# Tuning a minibinder against a CdiI immunity protein

The target is a CdiI immunity protein domain-containing protein from Gammaproteobacteria, or possibly one domain of it. Its binding site consists mainly of an exposed strand and a neighbouring helix.

Target sequence: MAFYILIDKVLETESEALYRFYDTAHPDEVGELRLDKTSETIEMTKPSREVFFNRAATKIARHFREGSLPDSTCWAS

Starting minibinder, 83 residues: VSSLEERFFELLDRAVERARRERPGVDLQLGESTNSERLPGGEIEFNVVLGVDGREKLIQFIDHDGATTEDEILEYIRVAIAS

In silico complex, binder last:
């Protein structure tokens, strides 16, 4: 079983980055997350399913640790 | 599940319990999607999902051979509660 979570940057400042995410099978269920660069914590700011949030947030956290936040990325399983 | 993963989750459970006692007015819940993944270099990535008064947050820990401490986990939880 394969699905994609698409993850797109909405904005980035020195202190935060905001991303939209959704599963391609559920394109009407768009969530938003906010990375706080100081606390290094990611909050879901527009509700979606926890599993979609987890995957998107995990991907963004990995990129943040690597030092470069992408304009877009995805989770494919 | 490795012994290092079991160790981390035991520390996480204790840190969450301590955070609940420190902030009894906060509804703090450990998310069911909390998970771990061993990375190619041998460290373990822990993706911790927390509900804080219904607001969902993720904190990622990178554990290098069991070096992450309960106090370190608790400090990140404290920051997540405050933010």
């Amino acid at each position: 079983m394969a699905f994609y979570i698409l993850i797109d940057k909405v904005l980035e400042t020195e202190s935060e980055a905001l991303y939209r995410f959704y599963d391609t099978a559920h394109p009407d269920e768009v969530g938003e997350l906010r990375l706080d660069k100081t606390s290094e914590t990611i909050e879901m700011t527009k509700p979606s399913r926890e599993v979609f949030f987890n995957r998107a947030a995990t991907k963004i956290a990995r990129h943040f640790r690597e030092g470069s936040l992408p304009d877009s990325t995805c989770w494919a399983s | 599940v490795s012994s290092l993963e079991e160790r981390f989750f035991e520390l996480l459970d204790r840190a969450v319990e301590r955070a609940r006692r420190e902030r009894p007015g906060v509804d703090l819940q450990l998310g069911e999607s909390t998970n771990s993944e061993r990375l190619p270099g041998g460290e373990i990535e822990f993706n911790v999902v927390l509900g804080v008064d219904g607001r969902e947050k993720l904190i990622q820990f990178i554990d290098h051979d069991g070096a992450t401490t309960e106090d370190e986990i608790l400090e990140y939880i404290r920051v997540a509660i405050a933010s």

The binder's fourth strand pairs with the target strand, with backbone hydrogen bonds from binder Glu56 and Leu58 to target Met44 and Ile42. The binder's sheet also faces the target helix, from Glu50 to Arg65. All structures and binding outcomes here come from computation, not experiment.

Each candidate is made from, and compared with, the working design, meaning the best so far.

1. On the binder's second strand, Asn35 hydrogen-bonds to target Asn54, and Glu37 forms a salt bridge with target Arg62. Do p.Asn35Tyr and p.Glu37Phe undermine what the starting design does well? Prediction: yes, severely. No reliable bound arrangement emerges. Swapping polar partners for bulky rings may be responsible, but neither edit can be blamed alone.

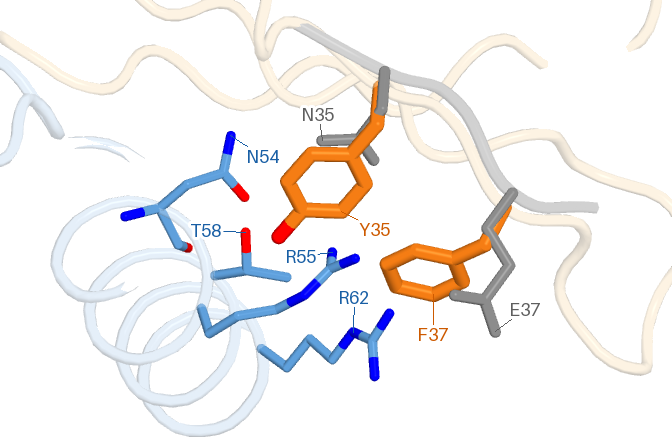
Edits p.Asn35Tyr and p.Glu37Phe on the earlier pose, with old side chains gray, new ones orange, and target Asn54, Arg55, Thr58 and Arg62 blue. Throughout, dashed lines are the polar contacts of just the one model drawn; the text goes by what most predictions agree on, which may be fewer bonds.

2. Binder Val49, on the third strand, rests against target Glu50 and Asn54. What does p.Val49Leu do to the strength of the complex? Prediction: it strengthens it greatly. Leucine stays against Asn54, although binder Ser33 and Asn35 lose their hydrogen bonds to that residue. The longer nonpolar side chain probably fills the space beside the helix better. This becomes the working design.

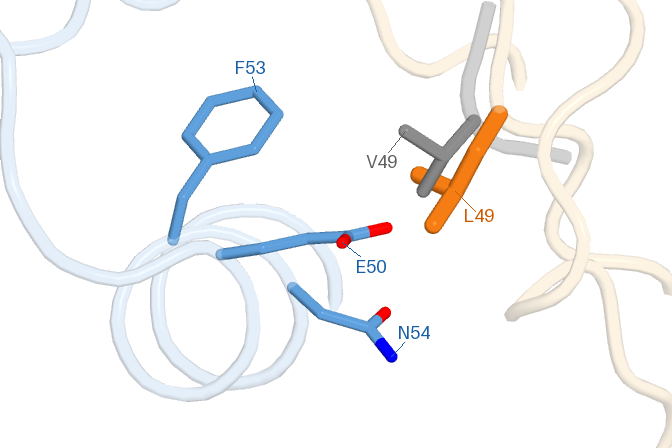
Edit p.Val49Leu beside target Glu50, Phe53 and Asn54.

3. Binder Leu49 now leans on target Asn54. True or false: p.Leu49Ala would boost affinity. Prediction: false; affinity drops sharply. Alanine keeps no stable contact with the target, presumably because its methyl group cannot reach the helix.

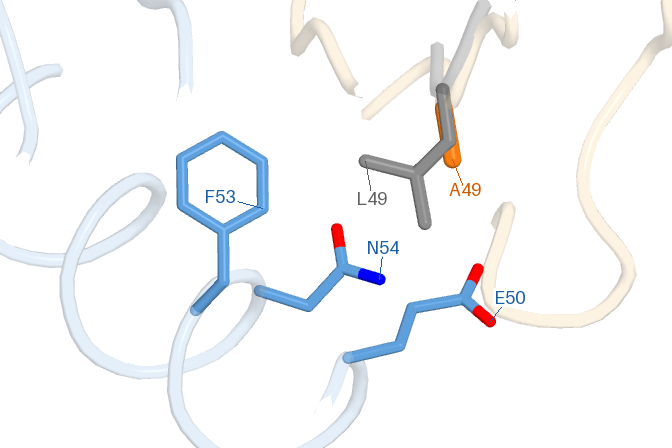
Edit p.Leu49Ala with target Glu50, Phe53 and Asn54.

4. Binder Glu45, on the third strand, forms salt bridges with target Arg62 and Arg65, while the binder's terminal Ser83 grazes target Asp36 and Ser39. Does a candidate with p.Glu45Gln and p.Ser83Tyr bind less well than the working design? Prediction: yes, far less well. Its placement on the target becomes uncertain. Losing the negative charge beside the arginines is a plausible cause, though the tyrosine may contribute.

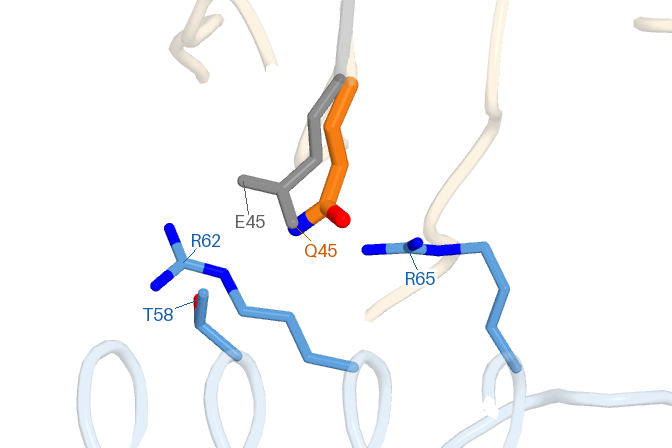
Edit p.Glu45Gln on the earlier pose, near target Thr58, Arg62 and Arg65.

5. Binder Gln60, on the fourth strand, touches target Ala61 and hydrogen-bonds to Arg65. Does p.Gln60His undermine the working design? Prediction: no, it keeps pace. Histidine retains those contacts and reaches target Arg62, but binder Glu45 loses its salt bridge to Arg65. Gains and losses may cancel, and Gln60 stays.

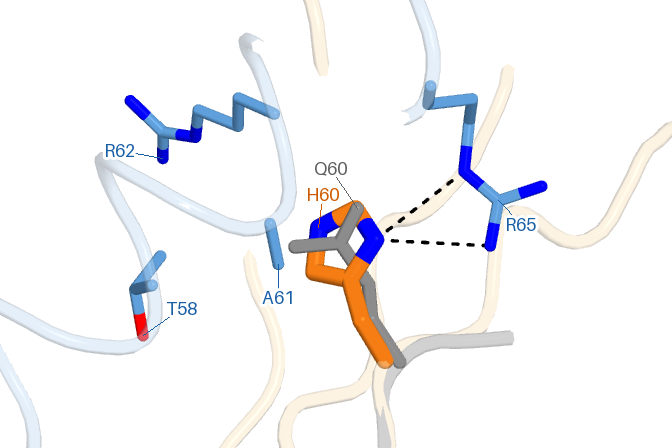
Edit p.Gln60His among target Thr58, Ala61, Arg62 and Arg65.

6. Binder Ile59, also on the fourth strand, only brushes target Glu40 and Thr41. What does p.Ile59Ser do to the complex? Prediction: it weakens it substantially. Serine adds a hydrogen bond to Thr41, so the contacts do not explain the loss. Isoleucine favors strand structure and may support the binder's own fold.

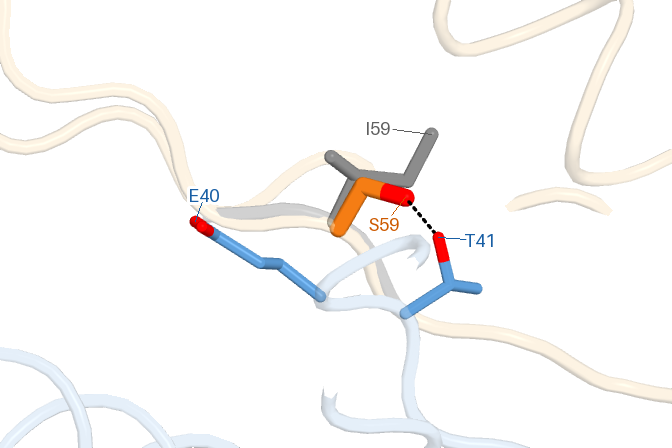
Edit p.Ile59Ser next to target Glu40 and Thr41.

7. Binder Arg55, early in the fourth strand, lies against target Glu43 and forms a salt bridge with it. True or false: p.Arg55Met would raise affinity. Prediction: false; affinity stays about level. Methionine hardly reaches Glu43, which suggests this salt bridge adds little. The working design keeps Arg55.

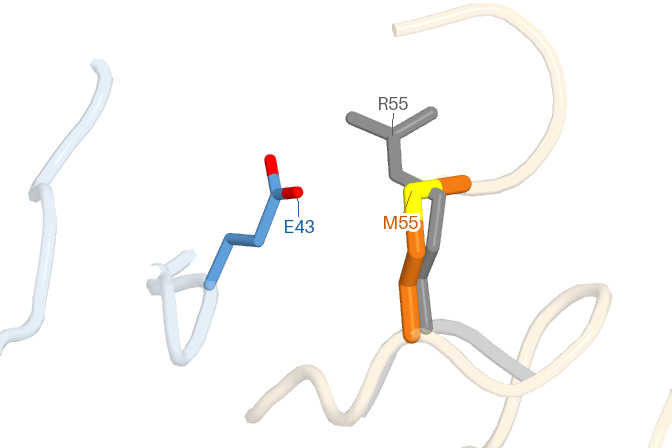
Edit p.Arg55Met opposite target Glu43.

8. Binder Lys57, on the same strand, lies across target Thr41 and Glu43. Does the p.Lys57Trp candidate bind less well? Prediction: yes, much less well. Tryptophan touches both and adds target Ile42, while binder Arg55 loses its close fit with Glu43. The extra contact apparently cannot replace a flexible, positive side chain near that acid.

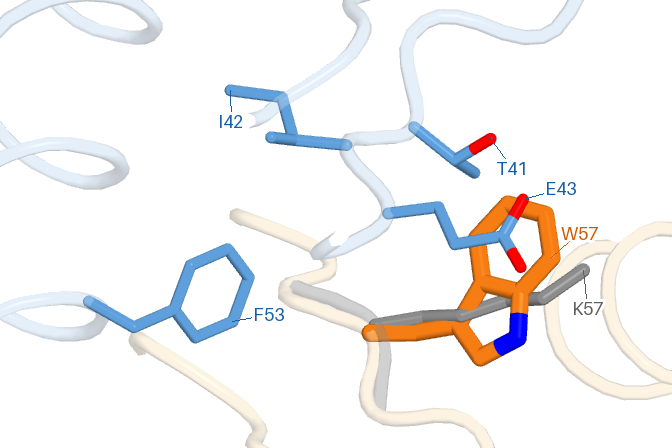
Edit p.Lys57Trp with target Thr41, Ile42, Glu43 and Phe53.

9. Back at the target helix, binder Leu49 meets target Asn54. Does p.Leu49Ser undermine the working design? Prediction: yes, badly. The binder has no dependable position on the target. Small, polar serine probably offers neither the reach nor the nonpolar surface of leucine.

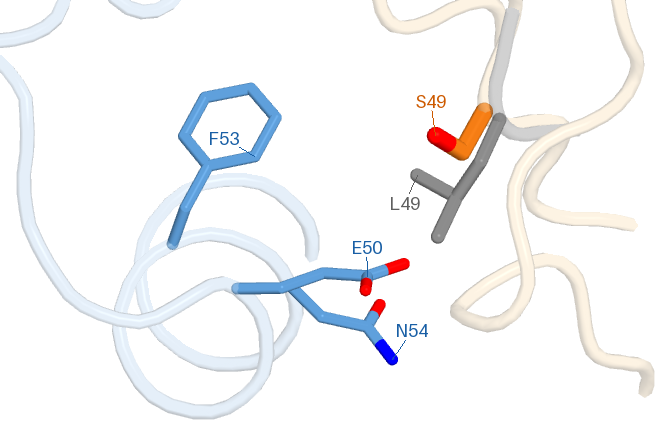
Edit p.Leu49Ser on the earlier pose, beside target Glu50, Phe53 and Asn54.

10. Binder Lys57 still spans target Thr41 and Glu43. What does p.Lys57Thr do to the strength of the complex? Prediction: it weakens it greatly. Threonine only skims the target strand and Phe53, and binder Asn47 loses contact with target Thr58. With tryptophan also faring poorly, lysine's combination of length and charge seems to matter.

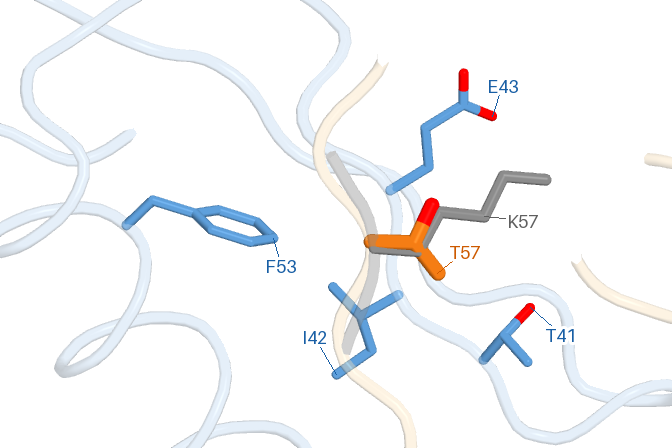
Edit p.Lys57Thr near target Thr41, Ile42, Glu43 and Phe53.

11. Binder Leu49 sits against target Asn54. True or false: p.Leu49Tyr would boost affinity. Prediction: false; affinity falls steeply. Tyrosine contacts target Phe53 and Asn54 and hydrogen-bonds to Thr58 and the Asn54 backbone. However, binder Asn47, Glu56 and Lys57 lose their packing against target Thr58, Met44 and Thr41, respectively. Accommodating the hydroxyl-tipped ring may disturb the wider interface.

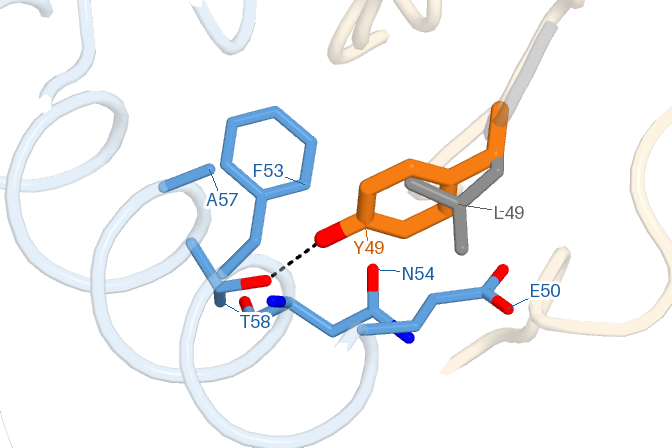
Edit p.Leu49Tyr among target Glu50, Phe53, Asn54, Ala57 and Thr58.

12. Ala80, on the binder's second helix, lightly touches target Thr41. Does the p.Ala80Tyr candidate bind less well than the working design? Prediction: yes, by a wide margin. No convincing complex emerges, possibly because a large ring has no room between this helix and the target strand.

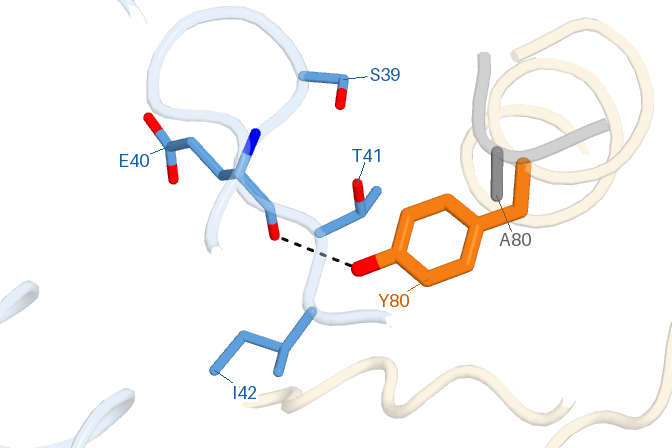
Edit p.Ala80Tyr beside target Ser39, Glu40, Thr41 and Ile42.

13. Binder Glu37 pairs its charge with target Arg62. Does p.Glu37His undermine what the working design does well? Prediction: no, it builds on it. Histidine only grazes Arg62, while binder Lys57 gains a salt bridge to target Glu43. The binder may settle better along the target strand, though the local contacts do not explain the gain. The edit joins Leu49 in the working design.

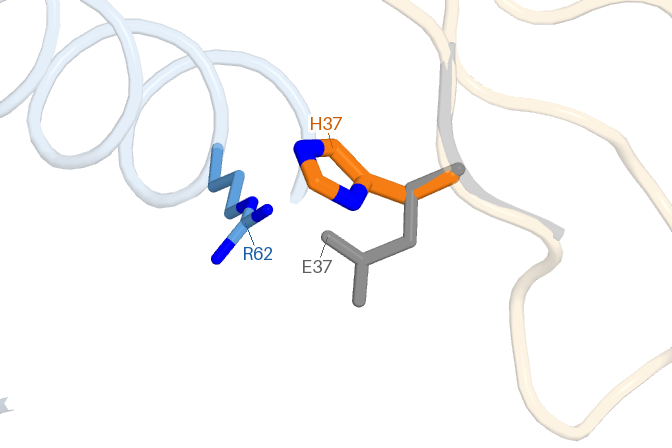
Edit p.Glu37His opposite target Arg62.

14. In this working design, binder Gln60 touches target Ala61, hydrogen-bonds to the backbone of target Thr58, and bonds to Arg65 through its own backbone. What does p.Gln60Gly do to the complex? Prediction: it weakens it severely. The binder can no longer be placed reliably. Glycine removes the side chain and probably loosens the strand, whereas histidine preserves contact with the helix.

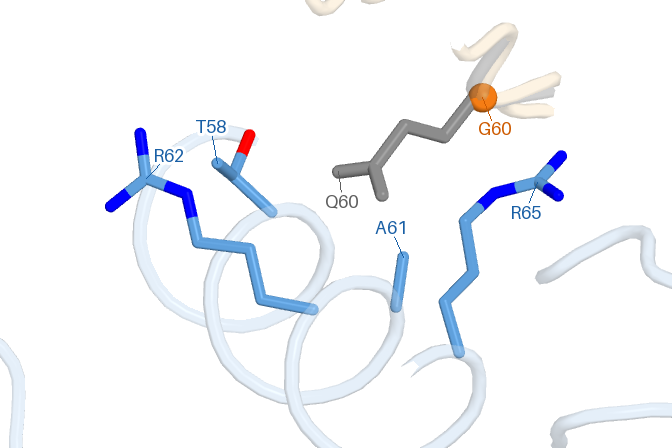
Edit p.Gln60Gly on the earlier pose, with target Thr58, Ala61, Arg62 and Arg65.

15. Binder Leu49 now rests on target Phe53, and Val79, on the binder's second helix, meets target Ser39. True or false: p.Leu49Phe with p.Val79Arg would boost affinity. Prediction: true, affinity goes up. Phe49 contacts Phe53 and Asn54, and Arg79 stays against Ser39. Binder Leu58 trades its packing on Phe53 for target Ile42, binder Ala80 settles against target Thr41, and binder Asn47 leaves target Thr58. A ring without tyrosine's hydroxyl may suit position 49, and arginine may suit the target's nearby acids, but their contributions cannot be separated. Both edits carry forward.

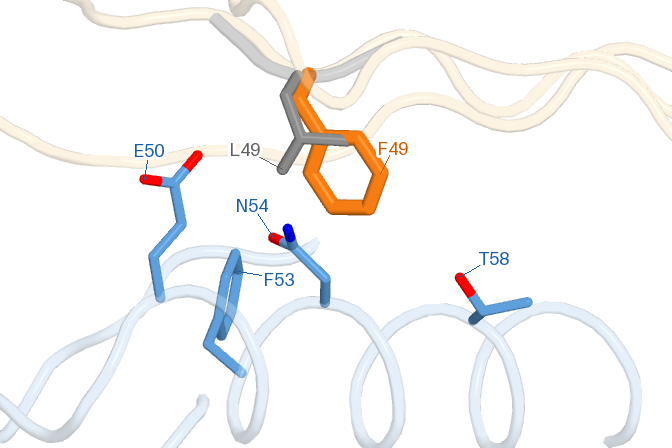
Edit p.Leu49Phe beside target Glu50, Phe53, Asn54 and Thr58.

16. Binder Leu58 pairs backbones with target Ile42 and touches both it and Ala57, while binder Ile59 skims target Glu40 and Thr41. Does a candidate with p.Leu58Phe and p.Ile59Val bind less well? Prediction: no, about as well. Phenylalanine keeps those contacts and adds target Phe53, Thr58 and Ala61. Valine remains peripheral, and binder Ala80 loses its fit against Thr41. The edits may be individually neutral or may offset each other, and neither is kept.

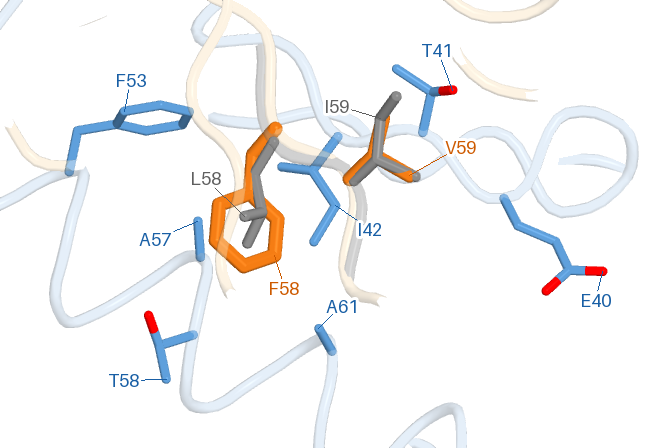
Edits p.Leu58Phe and p.Ile59Val with target Glu40, Thr41, Ile42, Phe53, Ala57, Thr58 and Ala61.

The best design overall is candidate 15, which differs from the start by p.Glu37His, p.Val49Phe and p.Val79Arg. It is predicted to bind far better than the start, and its interface is modelled with confidence.

Final sequence: VSSLEERFFELLDRAVERARRERPGVDLQLGESTNSHRLPGGEIEFNVFLGVDGREKLIQFIDHDGATTEDEILEYIRRAIAS

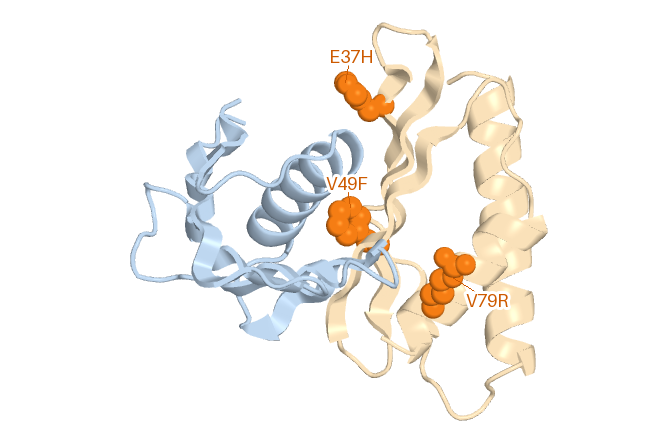
The final complex, with the target pale blue, the binder pale orange and side chains that differ from the start as orange spheres.

What does this target want from a binder? The predictions favor a strand that pairs with target Ile42 and Met44 through the backbones of binder positions 58 and 56. Along it, they favor a long, positive lysine at 57, a branched nonpolar residue at 59, and glutamine or histidine at 60. Position 55 tolerates losing its charge.

Facing target Phe53 and Asn54, binder position 49 does best with a sizeable nonpolar side chain: leucine, or phenylalanine as tried alongside Arg79. Histidine is preferred to glutamate at 37, while keeping Glu45 beside target Arg62 and Arg65 looks prudent, on the evidence of a paired edit.

The predictions disfavor alanine, serine or tyrosine at binder position 49, tryptophan or threonine at 57, serine at 59, glycine at 60, tyrosine at 80, and Tyr35 combined with Phe37.